A Minibinder for an IS110 Family Transposase, Revised Variant by Variant

The target was an IS110 family transposase from Actinomycetes, possibly only one domain of it, and the binder was a 91-residue minibinder.

Target sequence: MSMLAELVEVVIGVGTHKHTHTAAVLDARTGAVQDRATVDADPDGYAQLLSLAERRSGLRAWAIEGTGGYGAGLARHLADAGELVVELDRPRRPARRSP

Starting binder, the first reference: LRIHEKFNSPQEVILAIQLLLGYIVARQDRELAVELIQDLIDQIEEEVGSDPTVRKIVRKLREMKRAVENGLPLESLAEYFREMRAIADNN

Predicted starting complex, target first:
């Protein structure tokens, strides 16, 4: 697990919505934004995001909110393609959460 | 899920920050970014808060949160990330 932080070269963050997904591609080592895209929330859009990320070689990790909601189709598409998808678990609530 | 898993090392903290930063940049929502940074700080402190290297990283995360509150462009958060990564790499 800790070796993944050392090996990941590309991070793709995705904000998901009903009709569109917005992605930012970051250099994992520096945090520099390398690219952005907004695509339709459908299989053609999913393929476009994957093509964008594939412009860089190296281990990729995707950070996607709501993989059980609007992001479900994208998450399934990426997993089927062998991509490492990490779900952001309800991060808006932890400040009030009990241990 | 790895962000939801218990942290065991500074490198796992760095991975979580990497993923969060990508999401923050994608969403371009300043108020949400402040909330998410605080949520991550809280999780880190609960799980590995006694680690001296992690404490240094958390101090930088708090500085980053304040910078976002004060209007720092979200693309500029990379500077904070590089400092935090350097802290983790030097132990």
């Amino acid at each position: 697990m800790s070796m993944l932080a050392e090996l990941v070269e590309v991070v793709i963050g995705v904000g998901t919505h009903k009709h569109t997904h917005t992605a930012a591609v970051l250099d994992a080592r520096t945090g520099a934004v390398q690219d952005r895209a907004t695509v339709d929330a459908d299989p053609d859009g999913y393929a476009q995001l994957l093509s964008l990320a594939e412009r860089r070689s190296g281990l990729r990790a995707w950070a996607i909110e709501g993989t059980g909601g609007y992001g479900a189709g994208l998450a399934r598409h990426l997993a089927d393609a062998g991509e490492l998808v990490v779900e952001l678990d309800r991060p808006r609530r932890p400040a009030r959460r009990s241990p | 899920l790895r962000i939801h898993e218990k942290f065991n090392s500074p490198q796992e903290v760095i991975l979580a920050i990497q993923l969060l930063l990508g999401y923050i940049v994608a969403r371009q929502d300043r108020e949400l970014a402040v909330e998410l940074i605080q949520d991550l700080i809280d999780q880190i402190e609960e799980e590995v808060g006694s680690d001296p290297t992690v404490r240094k990283i958390v101090r930088k995360l708090r500085e980053m949160k304040r910078a976002v509150e004060n209007g720092l462009p979200l693309e500029s958060l990379a500077e904070y990330f590089r400092e935090m990564r350097a802290i983790a790499d030097n132990n």

All the structures described here, and every effect on binding, came from computer prediction; none was measured in a laboratory.

The first variant carried three replacements in the binder: Arg2Phe in its first strand, and Gln11Asp and Ala26Asn in its first helix. In the reference, Arg2 lay only near the target's Val86, Gln11 packed against Ser2, and Ala26 sat against Gly13, Val14 and Ala23. The variant was predicted to be harmful, and the reference stayed as it was. Asn26 formed several new hydrogen bonds, including one to the target's Thr22, and Phe2 reached Pro91, but the neighbouring Val25 lost its contacts with Ala24, Leu26 and Val33. Asp11 also came close to the target's Glu6, and repulsion between these like charges may have contributed.

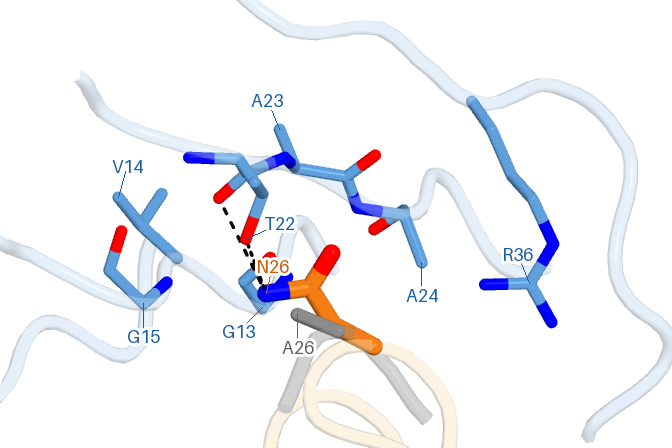
The Ala26Asn replacement, with the old side chain in gray, the new one in orange and the target's Gly13, Val14, Gly15, Thr22, Ala23, Ala24 and Arg36 in blue. These views use one predicted model apiece and draw its polar contacts as dashes; only those that persist from model to model count as bonds in the text.

The second variant combined Gly22Ala and Val25Tyr, both in the first helix, with Ala88Lys in the fourth. Gly22 had only brushed the target, Val25 had packed on Ala24, Leu26 and Val33, and Ala88 had touched nothing steadily. This variant scored above the reference and replaced it. Tyr25 still packed on Leu26 and Val33, and its side chain added a hydrogen bond to the backbone of Gly31. Ala22 now packed on Val11, Ile12 and Leu26, while Lys88 made no steady contact. A tyrosine probably suits this spot because its ring can cover nonpolar residues while its hydroxyl forms a hydrogen bond, though the three replacements were not tested apart.

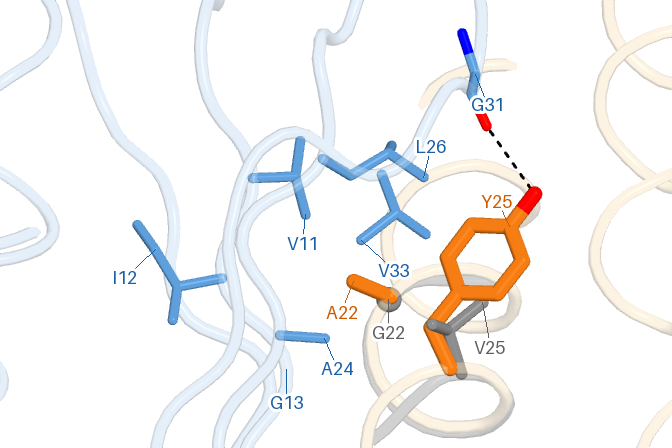
The Val25Tyr and Gly22Ala replacements, with the target's Val11, Ile12, Gly13, Ala24, Leu26, Gly31 and Val33.

Next came Glu5Phe in the loop after the first strand, Leu15Arg in the first helix and Ala78Ser in the fourth. Glu5 had rested on the target's Met1 and Val86, Leu15 on Met1 and Ala5, and Ala78 on Gly31. The variant ranked lower, so the reference was kept. Ser78 held its contact, but Phe5 was left only near Val86. Arg15 hydrogen-bonded to the backbone of Leu4 and packed on Val8, giving up Met1 and Ala5. A likely reason is that a charged side chain is a poor substitute for leucine beside these nonpolar residues.

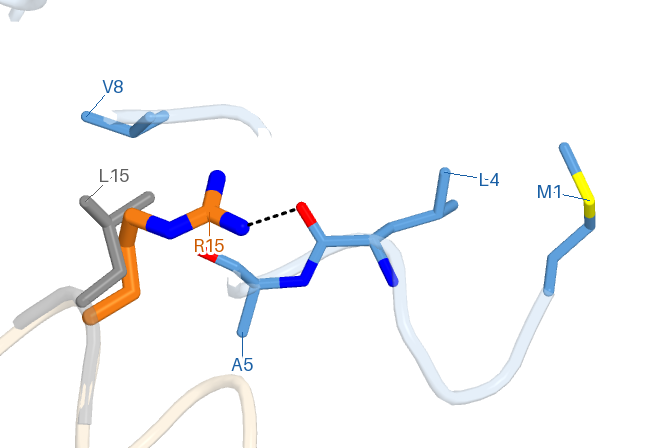
The Leu15Arg replacement, with the target's Met1, Leu4, Ala5 and Val8.

The following variant had Glu5Gln, Gln11Lys and Glu12Lys. In the reference, Glu5 packed on Met1 and Val86; Gln11 packed on Ala5 and Glu6 and hydrogen-bonded to the backbone of Ala5; and Glu12 packed on Met1 and Ser2 and hydrogen-bonded to the backbone of Ser2. It was expected to be a much weaker binder and was set aside. The prediction did not settle on a placement for the binder, so there were no new contacts to read. Charge alone does not explain the result, since a lysine near the target's Glu6 might have been expected to help.

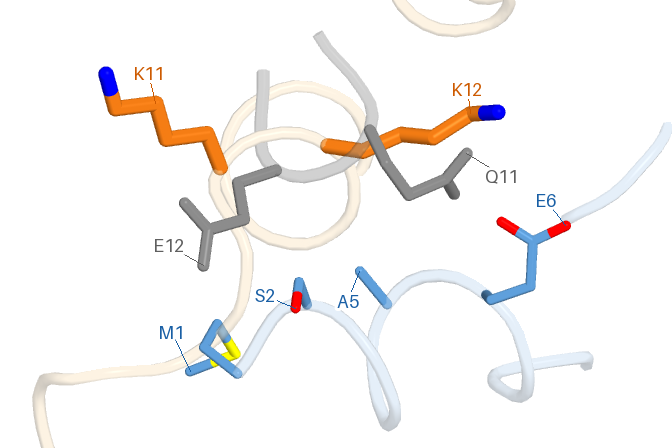
The Glu12Lys and Gln11Lys replacements, with the variant laid onto the earlier design's pose, and the target's Met1, Ser2, Ala5 and Glu6.

Another variant brought together Arg27Tyr in the first helix, Asp39Asn in the second and Phe81Ala in the fourth. Arg27 had formed a salt bridge with the target's Glu65, although the target's Arg90, of like charge, was close by. Asp39 had hardly met Pro91, and Phe81 had packed on Thr30 and Gly31. This variant was predicted to weaken binding, and the reference did not change. Tyr27 found new partners in Gly15, Thr16 and His17, Asn39 behaved much as Asp39 had, and Ala81 touched nothing steadily. The loss of the salt bridge and of the phenylalanine's contacts are both plausible causes.

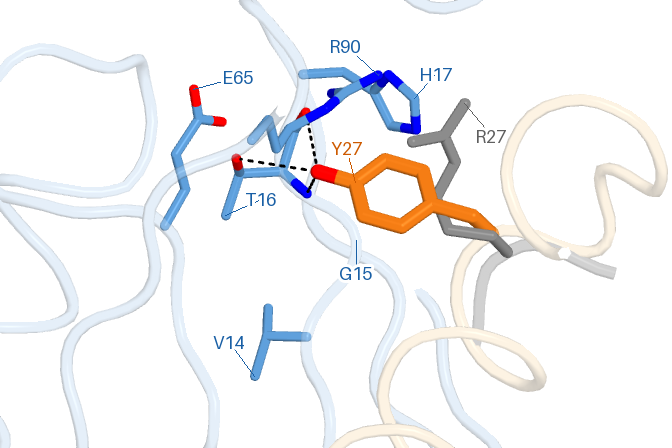
The Arg27Tyr replacement, with the target's Val14, Gly15, Thr16, His17, Glu65 and Arg90.

Glu5Leu, Arg82Ala and Lys88Val were then tried together. Glu5 packed on Met1 and Val86, Arg82 packed on Thr30 and hydrogen-bonded to its backbone, and Lys88 had no steady contact. The variant was predicted to be harmless, scoring about level with the reference, which was retained. None of the three new side chains touched the target steadily. The contacts of Glu5 and Arg82 therefore seem to have contributed little.

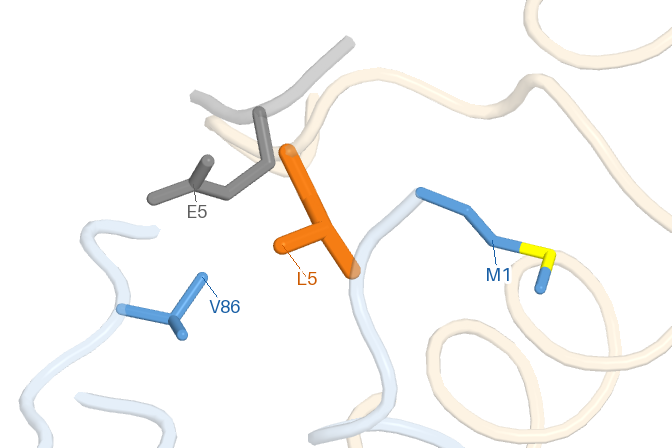
The Glu5Leu replacement, with the target's Met1 and Val86.

Leu1Pro, Tyr25Lys and Ala26Met formed the next set. Leu1, in the first strand, packed on the target's Leu88; Tyr25 covered Leu26 and Val33 and hydrogen-bonded to the backbone of Gly31; Ala26 packed on Val14 and Ala23. The variant ranked far lower and was not carried forward. No reliable arrangement emerged, so the contacts cannot show which replacement mattered. One possibility is that the charge of Lys25 was poorly matched to the nonpolar Leu26 and Val33.

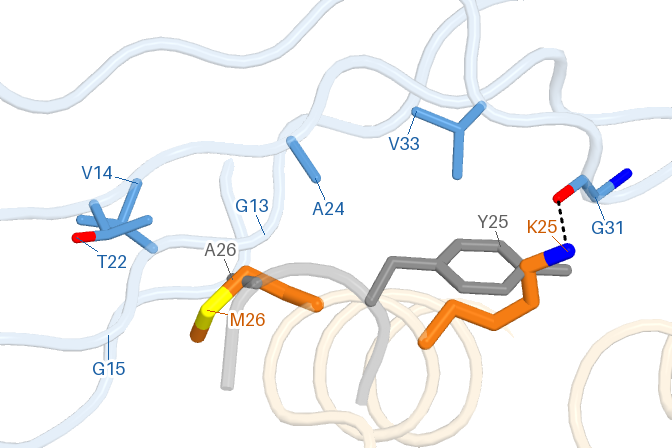
The Ala26Met and Tyr25Lys replacements, with the target's Gly13, Val14, Gly15, Thr22, Ala24, Gly31 and Val33.

Two of those positions were changed again in a variant with Leu1Tyr, Ala22Ile and Tyr25Trp. Leu1 and Tyr25 had the contacts just described, and Ala22 packed on Val11, Ile12 and Leu26. This variant, too, scored far below the reference, which stood. Again the predicted placement was too uncertain to interpret. All three new side chains are larger than the old ones, so crowding is possible but could not be seen.

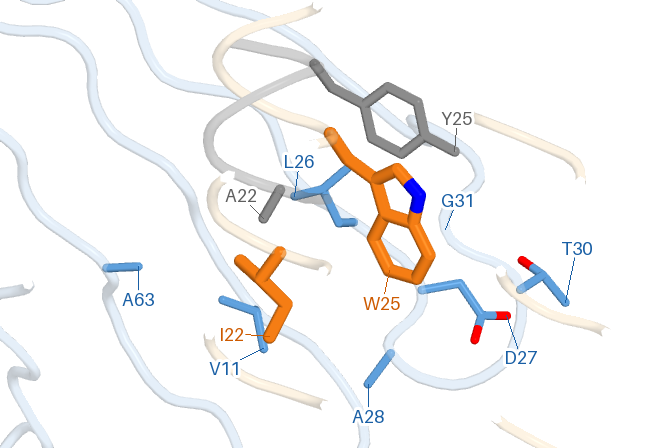
The Ala22Ile and Tyr25Trp replacements, with the target's Val11, Leu26, Asp27, Ala28, Thr30, Gly31 and Ala63.

The next replacements were His4Arg in the loop, and Glu12Asp and Arg27Glu in the first helix. His4 paired backbone to backbone with the target's Glu87, packed on Glu87 and Asp89, and hydrogen-bonded to Asp89. Glu12 held Met1 and Ser2, and Arg27 formed its salt bridge with Glu65. The variant was predicted to be very harmful, and the reference remained. It had no trustworthy pose. Glu27 would have put a negative charge where Arg27 had paired with a glutamate, which may be part of the reason.

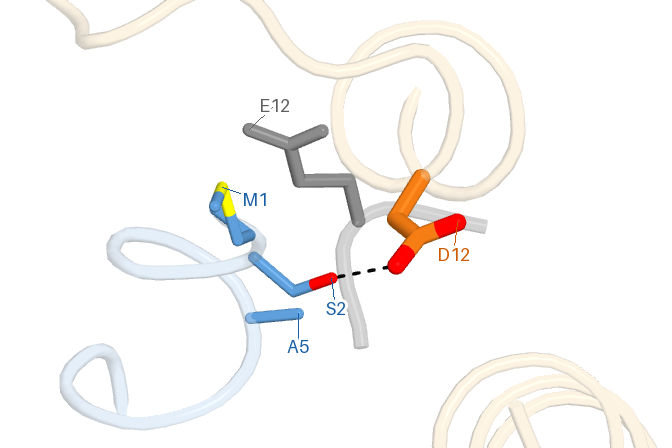
The Glu12Asp replacement, with the target's Met1, Ser2 and Ala5.

Glu12Leu, Leu15Ala and Arg27Leu followed, all in the first helix. Glu12 packed on Met1 and Ser2 and hydrogen-bonded to the backbone of Ser2, Leu15 packed on Met1 and Ala5, and Arg27 was bridged to Glu65. This variant was expected to be a weaker binder, and the reference was kept. Leu12 still packed on Ser2 but without the hydrogen bond, Ala15 scarcely reached Ala5, and Leu27 only grazed Gly15. Leucine cannot form a salt bridge and alanine offers little surface, so each change plausibly cost something.

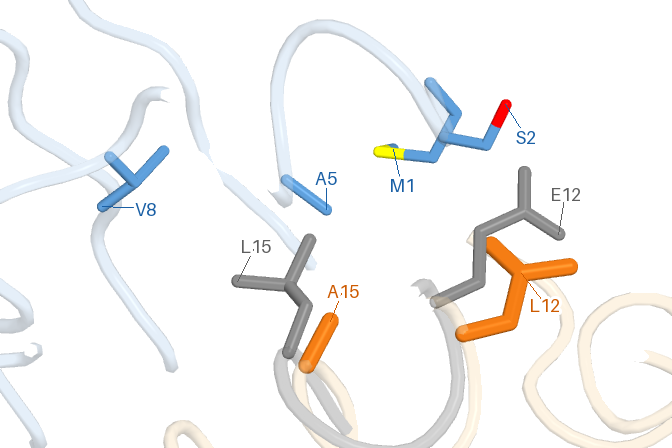
The Glu12Leu and Leu15Ala replacements, with the target's Met1, Ser2, Ala5 and Val8.

The loop was revisited with His4Gly and Glu5Met, alongside Ala78Ser in the fourth helix. His4 contacted Glu87 and Asp89, Glu5 packed on Met1 and Val86, and Ala78 rested on Gly31. The variant was predicted to be helpful and became the new reference. Gly4 kept the backbone pairing with Glu87, Met5 stayed only near Met1 and Val86, and Ser78 still packed on Gly31. Elsewhere, Gln11 hydrogen-bonded to Glu6, Gln18 packed on Val11, and Leu19 added Ala61. The changed side chains made fewer contacts than before, so the contacts do not clearly explain the gain.

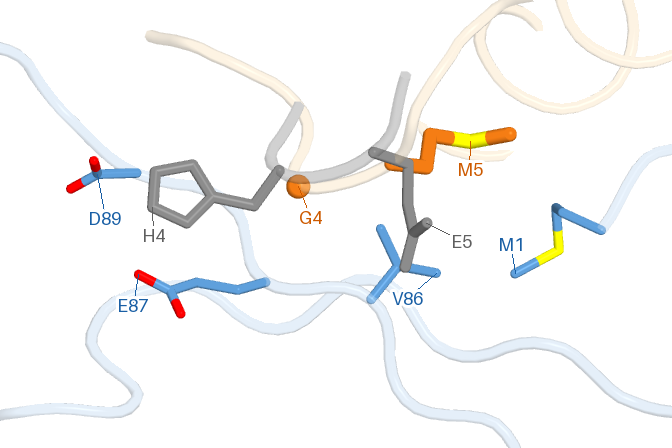
The His4Gly and Glu5Met replacements, with the target's Met1, Val86, Glu87 and Asp89.

To this reference were added Lys6Pro in the loop, and Gln11Ala and Glu12Asp at the start of the first helix. Lys6 had no steady contact, Gln11 packed on and hydrogen-bonded to Glu6, and Glu12 held Met1 and Ser2. The variant was predicted to strengthen binding and was carried forward. Pro6 now packed on Met1, and Ala11 still packed on Glu6. Asp12 kept the older contacts and added a hydrogen bond to the side chain of Ser2, while the binder's Ser9 also bonded to Ser2. A nonpolar proline plausibly suits Met1 better than a charged lysine, but the credit cannot be divided among the three.

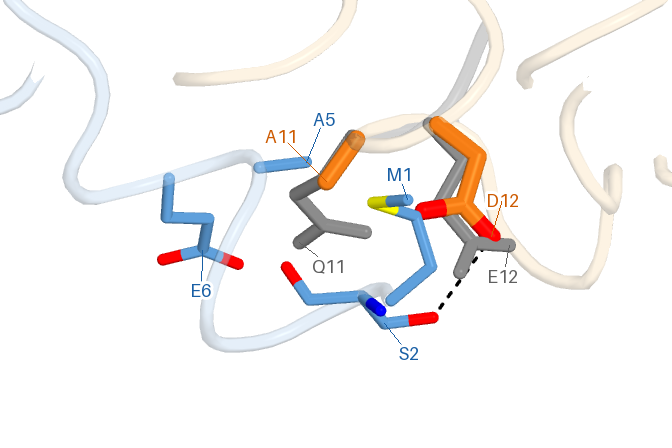
The Glu12Asp and Gln11Ala replacements, with the target's Met1, Ser2, Ala5 and Glu6.

Gln18Ala, Ala22Gly and Arg82Gln were tested next. Gln18 packed on Val11 and Ala28 and hydrogen-bonded to the backbone of Ala28, Ala22 packed on Val11, Ile12 and Leu26, and Arg82 packed on Thr30 and bonded to its backbone. The variant ranked about level with the reference, which was left in place. Gln82 reproduced the contacts of Arg82, whereas Ala18 and Gly22 merely approached the target. The contacts lost at positions 18 and 22 were apparently worth little.

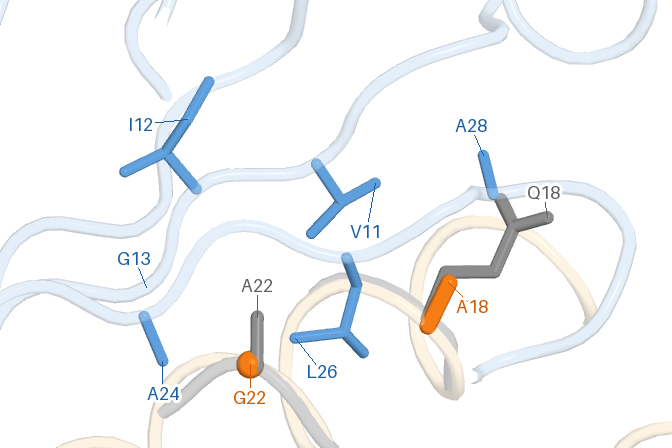
The Ala22Gly and Gln18Ala replacements, with the target's Val11, Ile12, Gly13, Ala24, Leu26 and Ala28.

A further variant held Ile3Arg in the first strand, Arg27Tyr in the first helix and Asp42Asn in the second. Ile3 packed on Leu88, Arg27 was bridged to Glu65, and Asp42 to the target's Arg96. It was expected to be a far weaker binder and was dropped. Arg3 barely approached Asp89, Tyr27 again met Gly15, Thr16 and His17, and Asn42 touched nothing steadily. The backbone pairings of Arg2 with Asp89 and of Gly4 with Glu87 also disappeared. Putting a charged side chain in place of a nonpolar one beside Leu88 may have disturbed this edge.

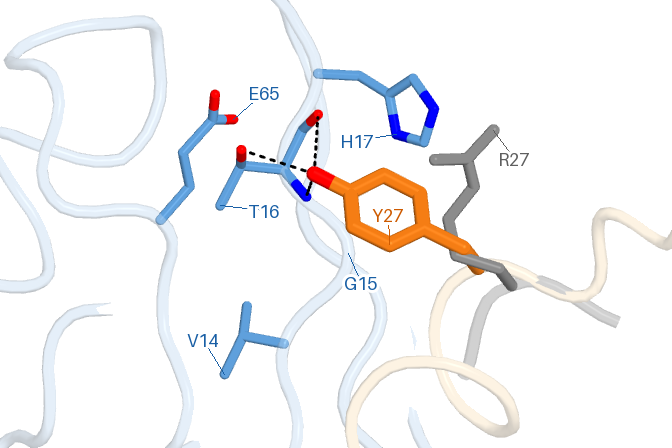
The Arg27Tyr replacement, with the target's Val14, Gly15, Thr16, His17 and Glu65.

Ala11Ser, Ala22Gly and Asp42Arg came next. Ala11 packed on Glu6, Ala22 on Val11, Ile12 and Leu26, and Asp42 formed its salt bridge with Arg96. The predicted effect was neutral, and the reference was unchanged. Ser11 gained a hydrogen bond to Glu6, Gly22 lost its packing, and Arg42 had no steady contact. The salt bridge from Asp42 therefore appears dispensable.

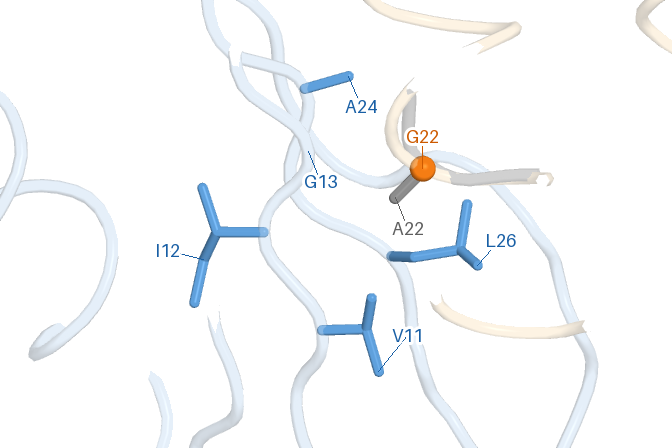
The Ala22Gly replacement, with the target's Val11, Ile12, Gly13, Ala24 and Leu26.

Leu15Ser, Gln18Glu and Leu19Arg were also combined. Leu15 packed on Ala5 and Val8, Gln18 on Val11 and Ala28, and Leu19 on Val11, Ala61, Ala63 and Val86. The variant scored far below the reference and was rejected. Ser15 and Glu18 made only marginal contact, and Arg19 kept just Ala63 and Val86. Replacing two leucines with polar or charged side chains against a largely nonpolar surface is the likeliest reason.

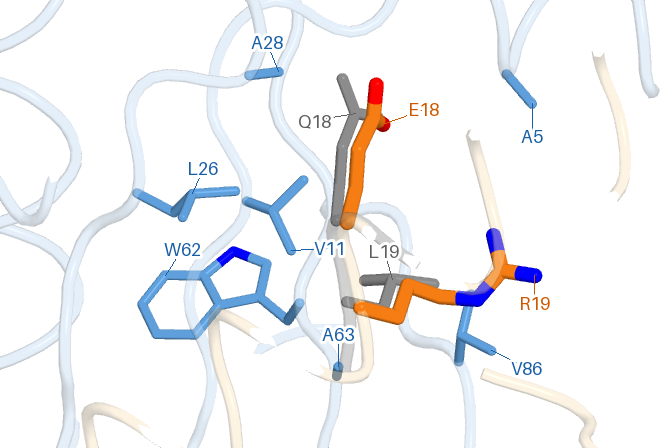
The Leu19Arg and Gln18Glu replacements, with the target's Ala5, Val11, Leu26, Ala28, Trp62, Ala63 and Val86.

The best design overall was therefore the variant that introduced Pro6, Ala11 and Asp12, which also carried Gly4, Met5, Ala22, Tyr25, Ser78 and Lys88 from earlier rounds. It ranked far higher than the starting binder.

Final binder: LRIGMPFNSPADVILAIQLLLAYIYARQDRELAVELIQDLIDQIEEEVGSDPTVRKIVRKLREMKRAVENGLPLESLSEYFREMRAIKDNN

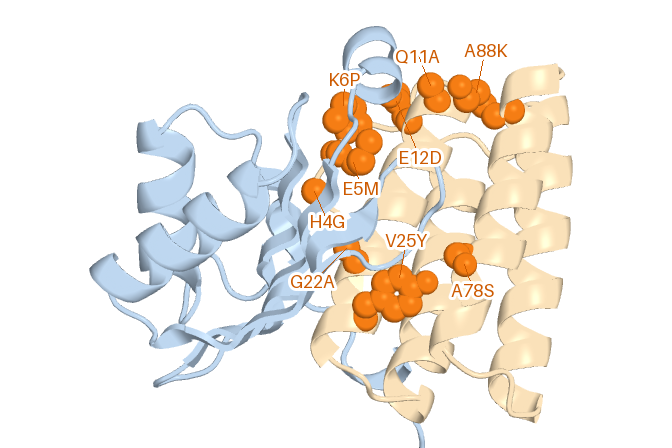
The whole final complex, with the target in pale blue, the binder in pale orange and the side chains that differ from the start as orange spheres.

For this target, the predictions favor a first helix that presents nonpolar side chains at positions 15 and 19. Leu15 faces Ala5 and Val8, and every variant that replaced it with arginine, alanine or serine ranked lower, though always in company. Leu19 covers Val11, Ala61, Ala63 and Val86, and its one replacement, by arginine, fell in a much weaker set. Position 25 appears to want tyrosine: the variants with lysine or tryptophan there fared far worse, but neither was tested alone. Position 26 is best left small, as far as the asparagine and methionine sets can show. Arg27 should be kept to pair with Glu65, since every set that removed it lost ground.

At the edge of the interface, Leu1 and Ile3 are best left nonpolar against Leu88, and position 4 can be glycine as long as its backbone still pairs with Glu87. Proline at 6 and a short acidic residue at 12, facing Met1 and Ser2, belong to the best design; lysine or leucine at 12 came with losses. Position 11 accepts a small, uncharged side chain, while aspartate and lysine there both appeared in weaker sets. Positions 18, 22, 42 and 82 leave some freedom, because sets that removed or trimmed their contacts scored about the same, although glutamate at 18 and isoleucine at 22 appeared in much weaker ones. Above all, the predictions advise against placing charge on the nonpolar face of the first helix, and against counting a new hydrogen bond as a gain when neighbouring contacts are lost.